# Side-chain swaps in a nanobody against a Sulfurovum HMA domain-containing protein

Target, an HMA domain-containing protein from unclassified Sulfurovum: MIQKTVNKTAQGVDIHFTGSVDKTKIFTMVENCSHGKCDCMKEDTKRKIKEMHVEDLGDGEIKIVLTGDIEKQEINEAIQRSKVL

Starting nanobody, numbered sequentially along the chain: QVQLQESGGGLVQAGGSLRLSCKASGIIFSRYFVTWYRQAPGKERELVALIDSRGSGGTVDSVKGRFTISRDNVQNTVYLEMNNLKPEDTAVYYCNAFRIMSRPDYWGQGTQVTVSS

In silico complex, binder last:
Amino acid sequence: MIQKTVNKTAQGVDIHFTGSVDKTKIFTMVENCSHGKCDCMKEDTKRKIKEMHVEDLGDGEIKIVLTGDIEKQEINEAIQRSKVL
Amino acid sequence: QVQLQESGGGLVQAGGSLRLSCKASGIIFSRYFVTWYRQAPGKERELVALIDSRGSGGTVDSVKGRFTISRDNVQNTVYLEMNNLKPEDTAVYYCNAFRIMSRPDYWGQGTQVTVSS
Repeated sequence: MIQKTVNKTAQGVDIHFTGSVDKTKIFTMVENCSHGKCDCMKEDTKRKIKEMHVEDLGDGEIKIVLTGDIEKQEINEAIQRSKVL
Repeated sequence: QVQLQESGGGLVQAGGSLRLSCKASGIIFSRYFVTWYRQAPGKERELVALIDSRGSGGTVDSVKGRFTISRDNVQNTVYLEMNNLKPEDTAVYYCNAFRIMSRPDYWGQGTQVTVSS
């Protein structure tokens, strides 16, 4: 089972995926949300994201690093709404 | 005008190797995510690999250990190195480039990869 943990950082928010991570789903989510095709994020949240990076940590762990004036809660709510994850 | 051009496809025997290139004009790839997709006849287009602007990312599990994605920002090019090719890899391969929260994304016209048994 995949676990999803959102952490506030100095530059924004990190999303840490652990467990049985499906890279296809993670990469698809990254692309969809970057294009604004993702219904999971509110428009205000989308406008505040300045950078996104994908870090493959090995052993079934992936971290997505978001830079911007964003908060942990709005990203947690977006993840809960995601139809891909 | 932005243009992505794939190259490096062709006919190869099973077990062989190819390196695909996606070269951009009109944009500077260093701020772009690049994905490779493939589409076999009669099937939906599927994601194969992603590389972010810093060169991090990778391939989906179905091609793990066989395909490698990389980028060369000096050449404004992204590569998909394909090893140990199988007939199931036969498809048209497309590159796609996008920036975070920006439209439009850009697509290449595709390059055919055919793997004979």

Every structure and outcome here is computed, and none comes from a binding measurement.

## Variant 1

Q: The nanobody's S56, in CDR2, hydrogen-bonds to the backbone of target V54. Its M101, in CDR3, rests on target C33, S34 and K46. What does S56G+M101F do?

A: It is predicted to boost binding greatly and becomes the current lead. F101 gives up a backbone bond to target S34 but reaches M41 and I49, while the nanobody's G57 now pairs with the backbone of target V54. A ring probably suits that greasy patch, and glycine may let CDR2 settle closer, though the effects cannot be separated.

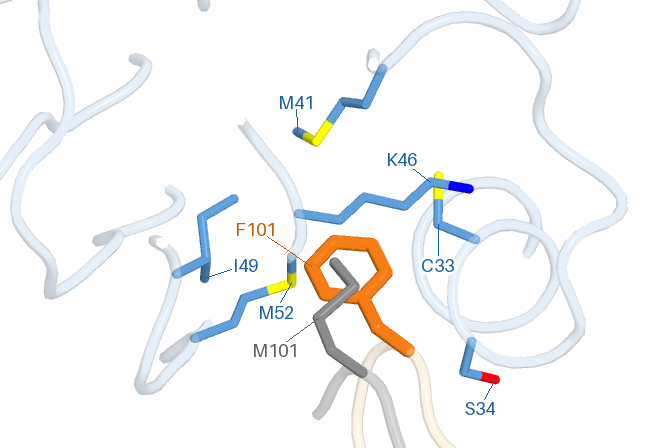
M101F beside target C33, M41, K46 and I49, with the old side chain gray, the new one orange and target residues blue. In every panel, a dashed line is a polar contact in that particular model; some don't hold up in repeat predictions, and the text doesn't count them.

## Variant 2

Q: F33 in CDR1 lies on target V30 and M52, and L50 in CDR2 on target F27. In CDR3, N96 grazes target E31 and H35, and R99 grazes S34. How does F33Y+L50I+N96Y+R99S fare?

A: It ranks far lower than the current lead. Y33 leaves target V30 but bonds to the M52 backbone, Y96 bonds to target H35, and F101 loses target M41. The added hydroxyls may be costly to bury, but the contacts single out no culprit.

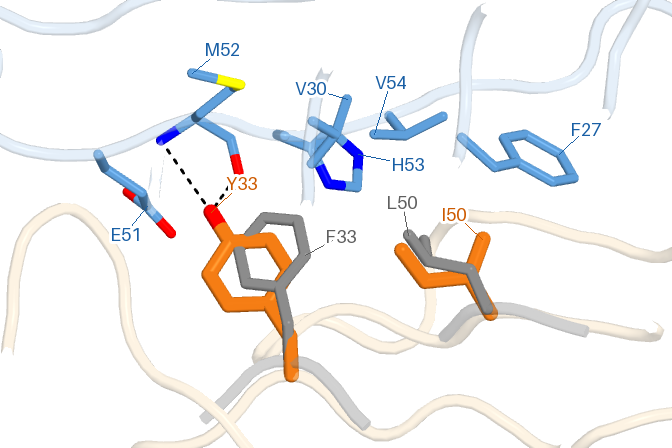
F33Y and L50I near target F27, V30 and M52.

## Variant 3

Q: R54 forms a salt bridge with target E51, while G57 and S102 make backbone bonds to target V54 and S34, respectively. What follows from R54V+G57T+S102A?

A: The set is predicted to be very damaging, and no reliable complex emerges. Valine cannot form the salt bridge, and branched threonine may distort the backbone pairing at 57.

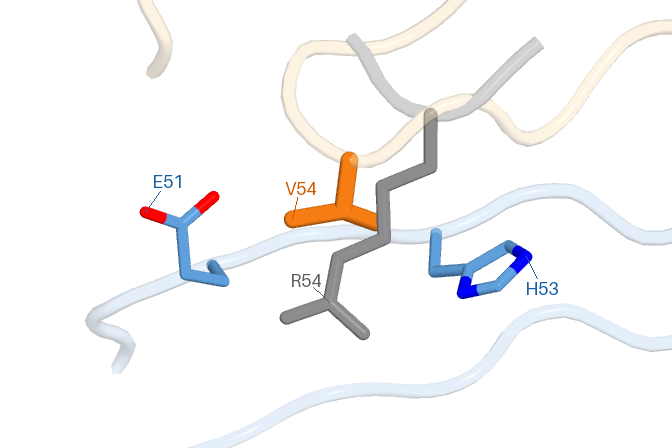
R54V beside target E51 and H53.

## Variant 4

Q: F33 covers target V30 and M52, whereas R99 only brushes target S34. What is the effect of F33N+R99K?

A: The variant is predicted to bind more weakly. K99 behaves much like arginine, but N33 hardly reaches target M52. Lost hydrophobic cover is the likelier cause.

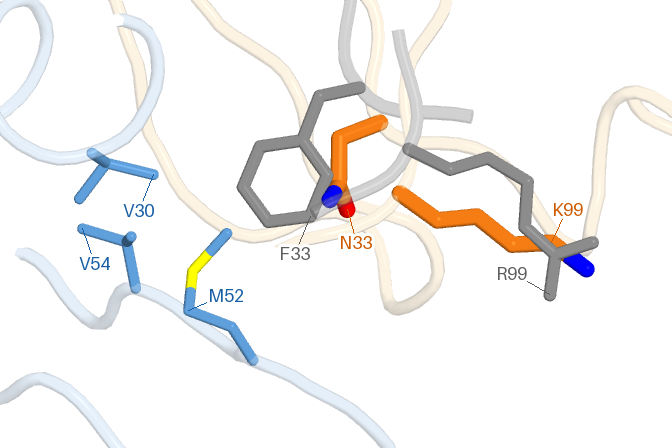
F33N and R99K, with target V30, M52 and V54.

## Variant 5

Q: D52 hydrogen-bonds to target H53 and the V54 backbone, and F98 lies across target V30, E31 and S34. Where does D52T+F98S rank?

A: It ranks far lower. T52 keeps the bond to target H53 but not the one to V54, and S98 offers only a hydrogen bond to target S34. That probably cannot repay the loss of a broad ring against the helix.

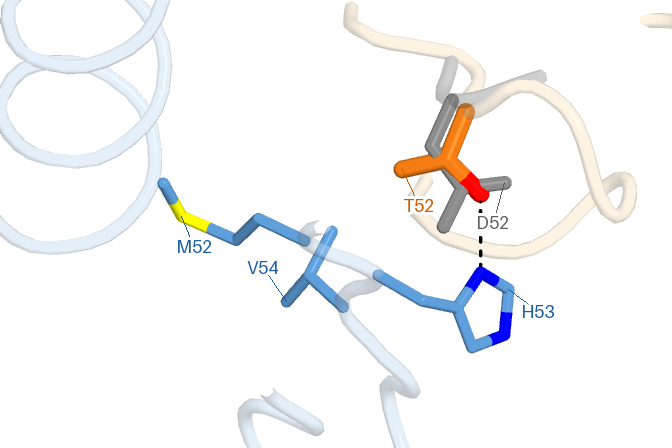
D52T beside target M52, H53 and V54.

## Variant 6

Q: G58 skims target F27. S102 bonds to the backbone of target S34, and R103 and D105 both hydrogen-bond to target H35. What does G58Y+S102N+R103E+D105G do?

A: It is predicted to diminish binding sharply, leaving no trustworthy pose. Tyrosine may not fit at 58, or the CDR3 changes may disrupt its polar contacts.

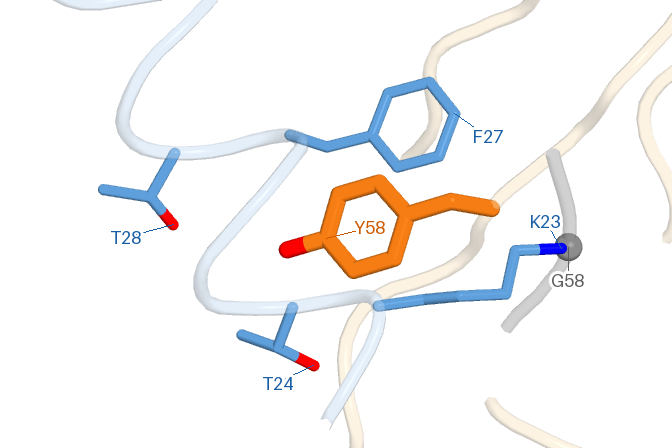
G58Y near target K23, T24 and F27.

## Variant 7

Q: D52 bonds to target H53 and V54, G58 and T59 lightly touch target F27, and F101 sits among target C33, M41, K46 and I49. How does D52E+G58S+T59N+F101L compare?

A: It ranks far lower, and its placement is uncertain. Glutamate may overshoot the partners of D52, and leucine may underfill the site of F101.

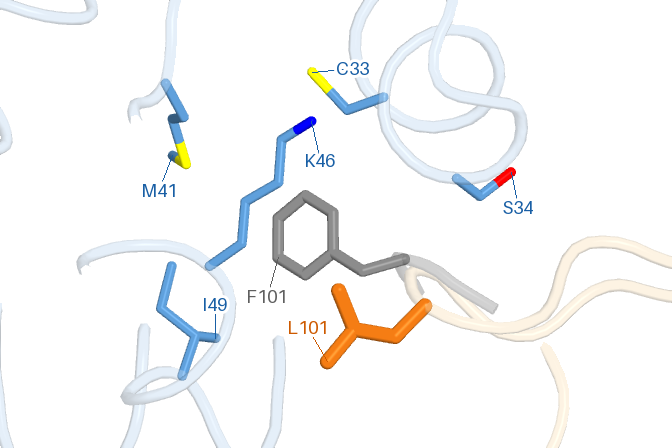
F101L laid onto the earlier design's pose, with target C33, M41, K46 and I49.

## Variant 8

Q: I100 rests on target M52. S102 bonds to target S34, and R103 and D105 to target H35. What comes of I100L+S102D+R103P+D105G?

A: The swaps are predicted to be tolerated, ranking about level with the current lead, which stays. L100 adds contact with target E51, while the hydrogen bonds from 102, 103 and 105 disappear. Those bonds may be worth little, or leucine may offset their loss.

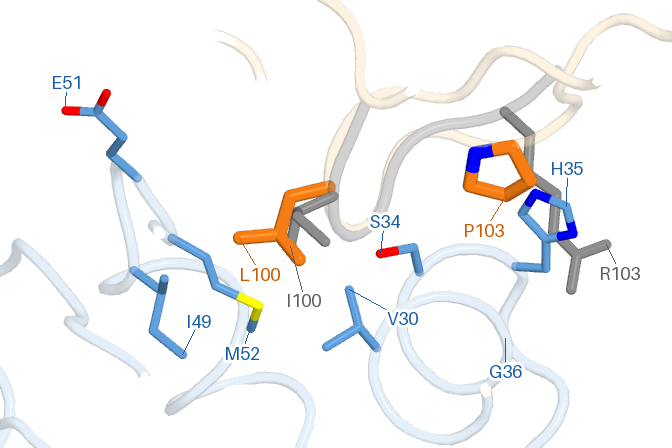
I100L and R103P near target S34, H35, E51 and M52.

## Variant 9

Q: Y32 in CDR1 and P104 in CDR3 have no lasting target contact, and I100 touches target M52. What does Y32N+I100L+P104L do?

A: It is predicted to be advantageous and becomes the current lead. L100 spans target S34, E51 and M52, while N32 and L104 stay off the target and R103 loses its bond to target H35. Leucine may fit better, but it brought no net gain in variant 8, so the other swaps may help by shaping the loops.

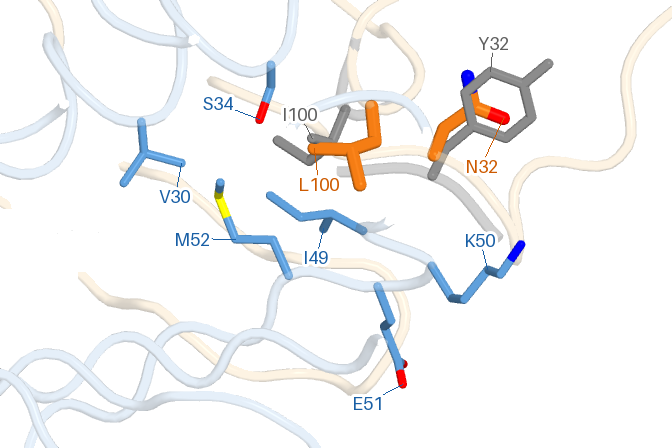
I100L and Y32N, with target S34, E51 and M52.

## Variant 10

Q: L50 lies on target F27 and V30, and D52 bonds to target H53 and V54. L100 spans target S34, E51 and M52, and R103 grazes target H35. How does L50V+D52I+L100T+R103V fare?

A: It is predicted to bind far more weakly, with no dependable pose. Isoleucine cannot make the side-chain hydrogen bonds of D52, and the shorter residues at 50 and 100 probably leave gaps.

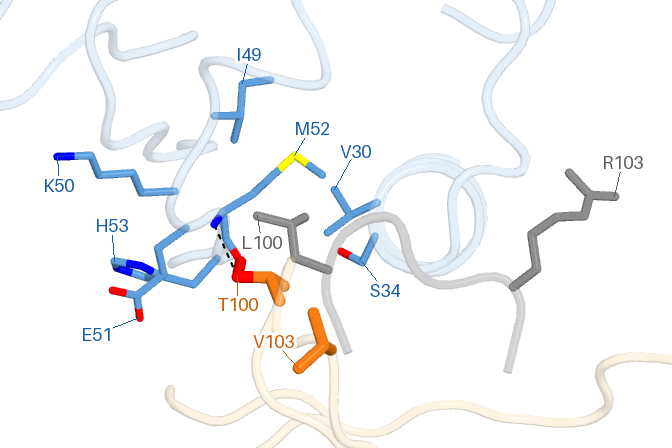
L100T and R103V, with target S34, E51 and M52.

## Variant 11

Q: L100 contacts target S34, E51 and M52, and F101 nestles against target C33, S34, M41, K46 and I49. What is the effect of L100D+F101Q?

A: The pair is predicted to be severely damaging. D100 only brushes target S34, and Q101 makes no stable contact. Polar groups probably prefer water to this largely hydrophobic surface, and target E51 may repel the aspartate.

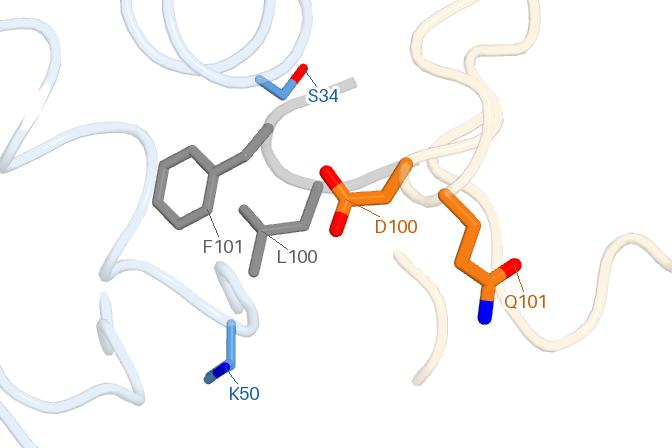
F101Q and L100D with target S34 and K50, the old binder laid onto the new pose.

## Variant 12

Q: L50 covers target F27 and V30, G57 pairs with the backbone of target V54, and F101 fills the patch around target M41 and I49. Where does L50F+G57Y+F101T rank?

A: It falls far lower, without a convincing complex. The new rings may crowd CDR2, while threonine is probably too small to replace the ring at 101.

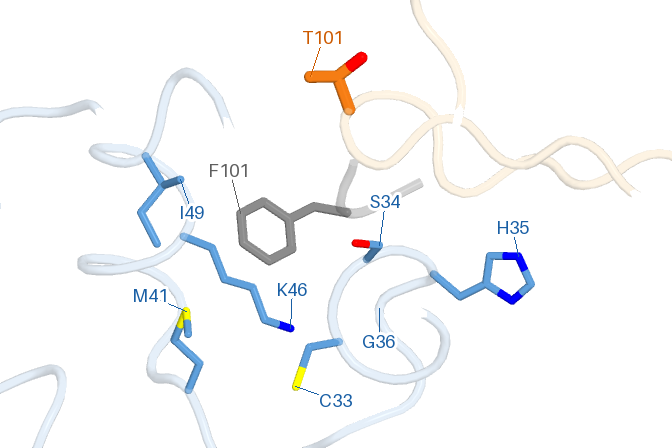
F101T laid onto the earlier design's pose, with target C33, M41, K46 and I49.

## Variant 13

Q: F98 lies along target E31, S34 and H35. S102 bonds to the backbone of target S34, and D105 leans on target H35. What does F98Y+S102D+D105E do?

A: It is predicted to be tolerated, with little change in rank, so the current lead stands. Y98 keeps the ring's contacts and bonds to target S34. D102 and E105 bond to target H35, but E105 nears the like-charged target E31, and L50 slips off target F27. Gains and losses may cancel.

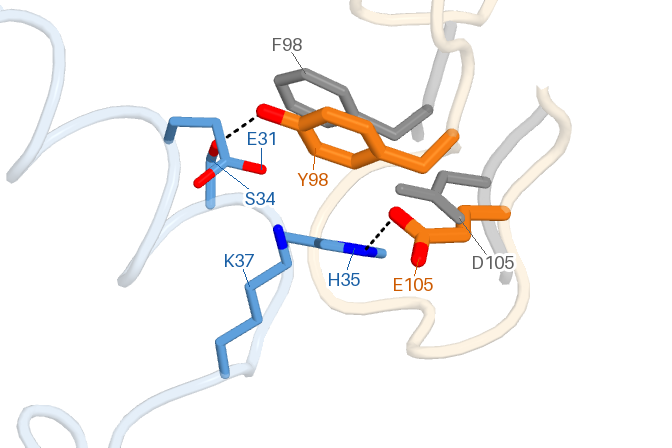
F98Y and D105E beside target E31, S34 and H35.

## Variant 14

Q: L50 rests on target F27 and V30. G56 skims target H53 and V54, and G58 skims target F27. What follows from L50V+G56R+G58Y?

A: It is predicted to diminish binding greatly, and no pose is credible. Large side chains may cost this glycine-rich turn its close approach, though the shorter V50 could also contribute.

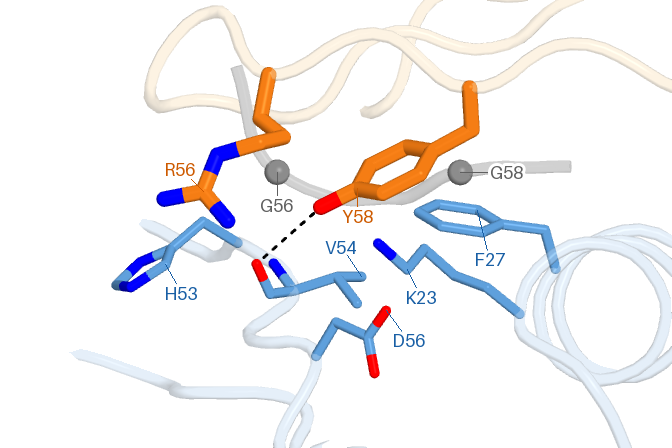
G58Y and G56R near target F27, H53 and V54.

## Variant 15

Q: G56 lightly touches target H53 and V54, and F98 covers target E31, S34 and H35. How does G56W+F98N compare?

A: It ranks far lower. W56 spreads over target F27, H53, V54 and E55, while N98 bonds to the backbone of target S34 but loses E31. The extra contact apparently cannot make up for the missing ring at 98, or tryptophan itself strains the turn.

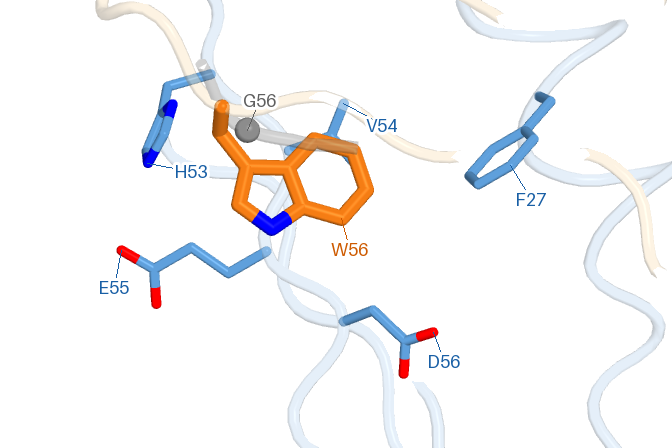
G56W beside target F27, H53, V54 and E55.

## Variant 16

Q: T59 makes a backbone bond to target K23, and R103 grazes target H35. F98 lies on target E31, S34 and H35, and L100 on target S34, E51 and M52. What does T59M+F98T+L100K+R103H do?

A: The variant is predicted to bind much more weakly. M59 loses the bond, T98 leaves target E31, K100 shifts to target K50, and H103 meets target G36. Weaker hydrophobic packing at 98 and 100 is a plausible cause.

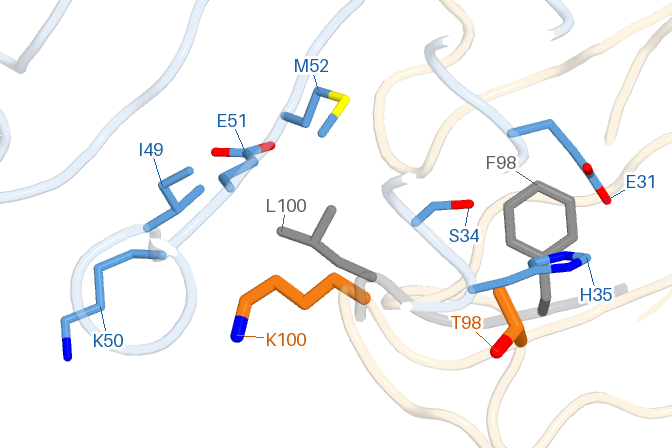
L100K and F98T near target E31, S34, K50 and M52.

## Variant 17

Q: N32 has no persistent target contact, and L100 sits against target S34, E51 and M52. How does N32Y+L100F fare?

A: It ranks lower. F100 reaches target I49 and K50 but leaves S34, and F101 loses target M41. The larger ring may displace its neighbour, although restoring Y32, still off the target, could matter indirectly.

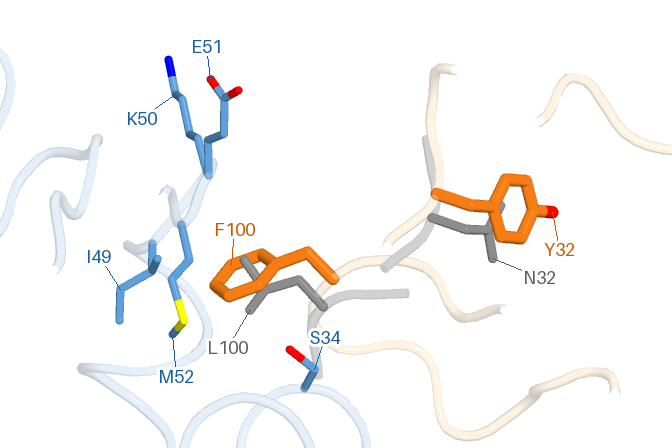
L100F and N32Y, with target S34, I49, K50 and M52.

## Variant 18

Q: F29 in CDR1 makes no regular target contact, and S53 brushes target E51. L50 covers target F27 and V30, and S102 bonds to the backbone of target S34. What comes of F29L+L50I+S53P+S102D?

A: It is predicted to bind more tightly and becomes the current lead. I50 keeps target F27, D102 makes a backbone bond to target H35, and framework D61 engages target K23, although framework Y37 loses target E31. L29 and P53 stay off the target, but proline may stiffen CDR2. The contacts do not clearly explain the gain.

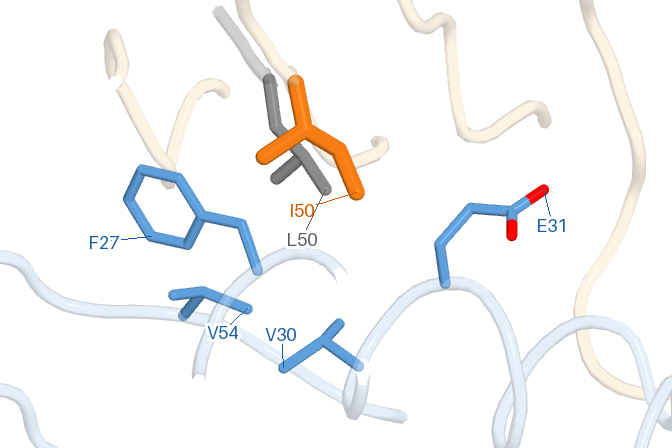
L50I beside target F27, V30 and E31.

## What the target wants

The best design is variant 18, which ranks far higher than the start and has a confidently predicted interface. It carries F29L+Y32N+L50I+S53P+S56G+I100L+M101F+S102D+P104L.

Final sequence: QVQLQESGGGLVQAGGSLRLSCKASGIILSRNFVTWYRQAPGKERELVAIIDPRGGGGTVDSVKGRFTISRDNVQNTVYLEMNNLKPEDTAVYYCNAFRLFDRLDYWGQGTQVTVSS

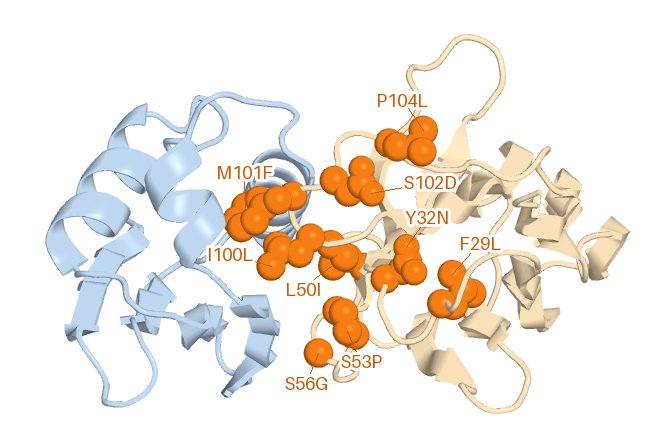
The final complex, with the target pale blue, the binder pale orange and side chains that differ from the start as orange spheres.

Swaps always came in groups, so preferences at single positions are inferences. The predictions favor a hydrophobic core in CDR3: phenylalanine at 101 against target C33, M41, K46 and I49, leucine at 100 on target M52, and phenylalanine or tyrosine at 98 along target E31, S34 and H35. The nanobody's F33 also covers target M52, while L47 and leucine or isoleucine at 50 cover target F27.

In CDR2, they favor D52 bonding to target H53 and V54, R54 pairing with target E51, and glycines at 56 to 58, with G57 meeting the target backbone. Nanobody positions 102, 103 and 105, near target H35, appear more permissive.

The predictions argue against small polar or charged residues at 33, 98, 100 and 101, a ring at 100, bulk in the glycine turn, and trading hydrophobic packing for an extra hydrogen bond.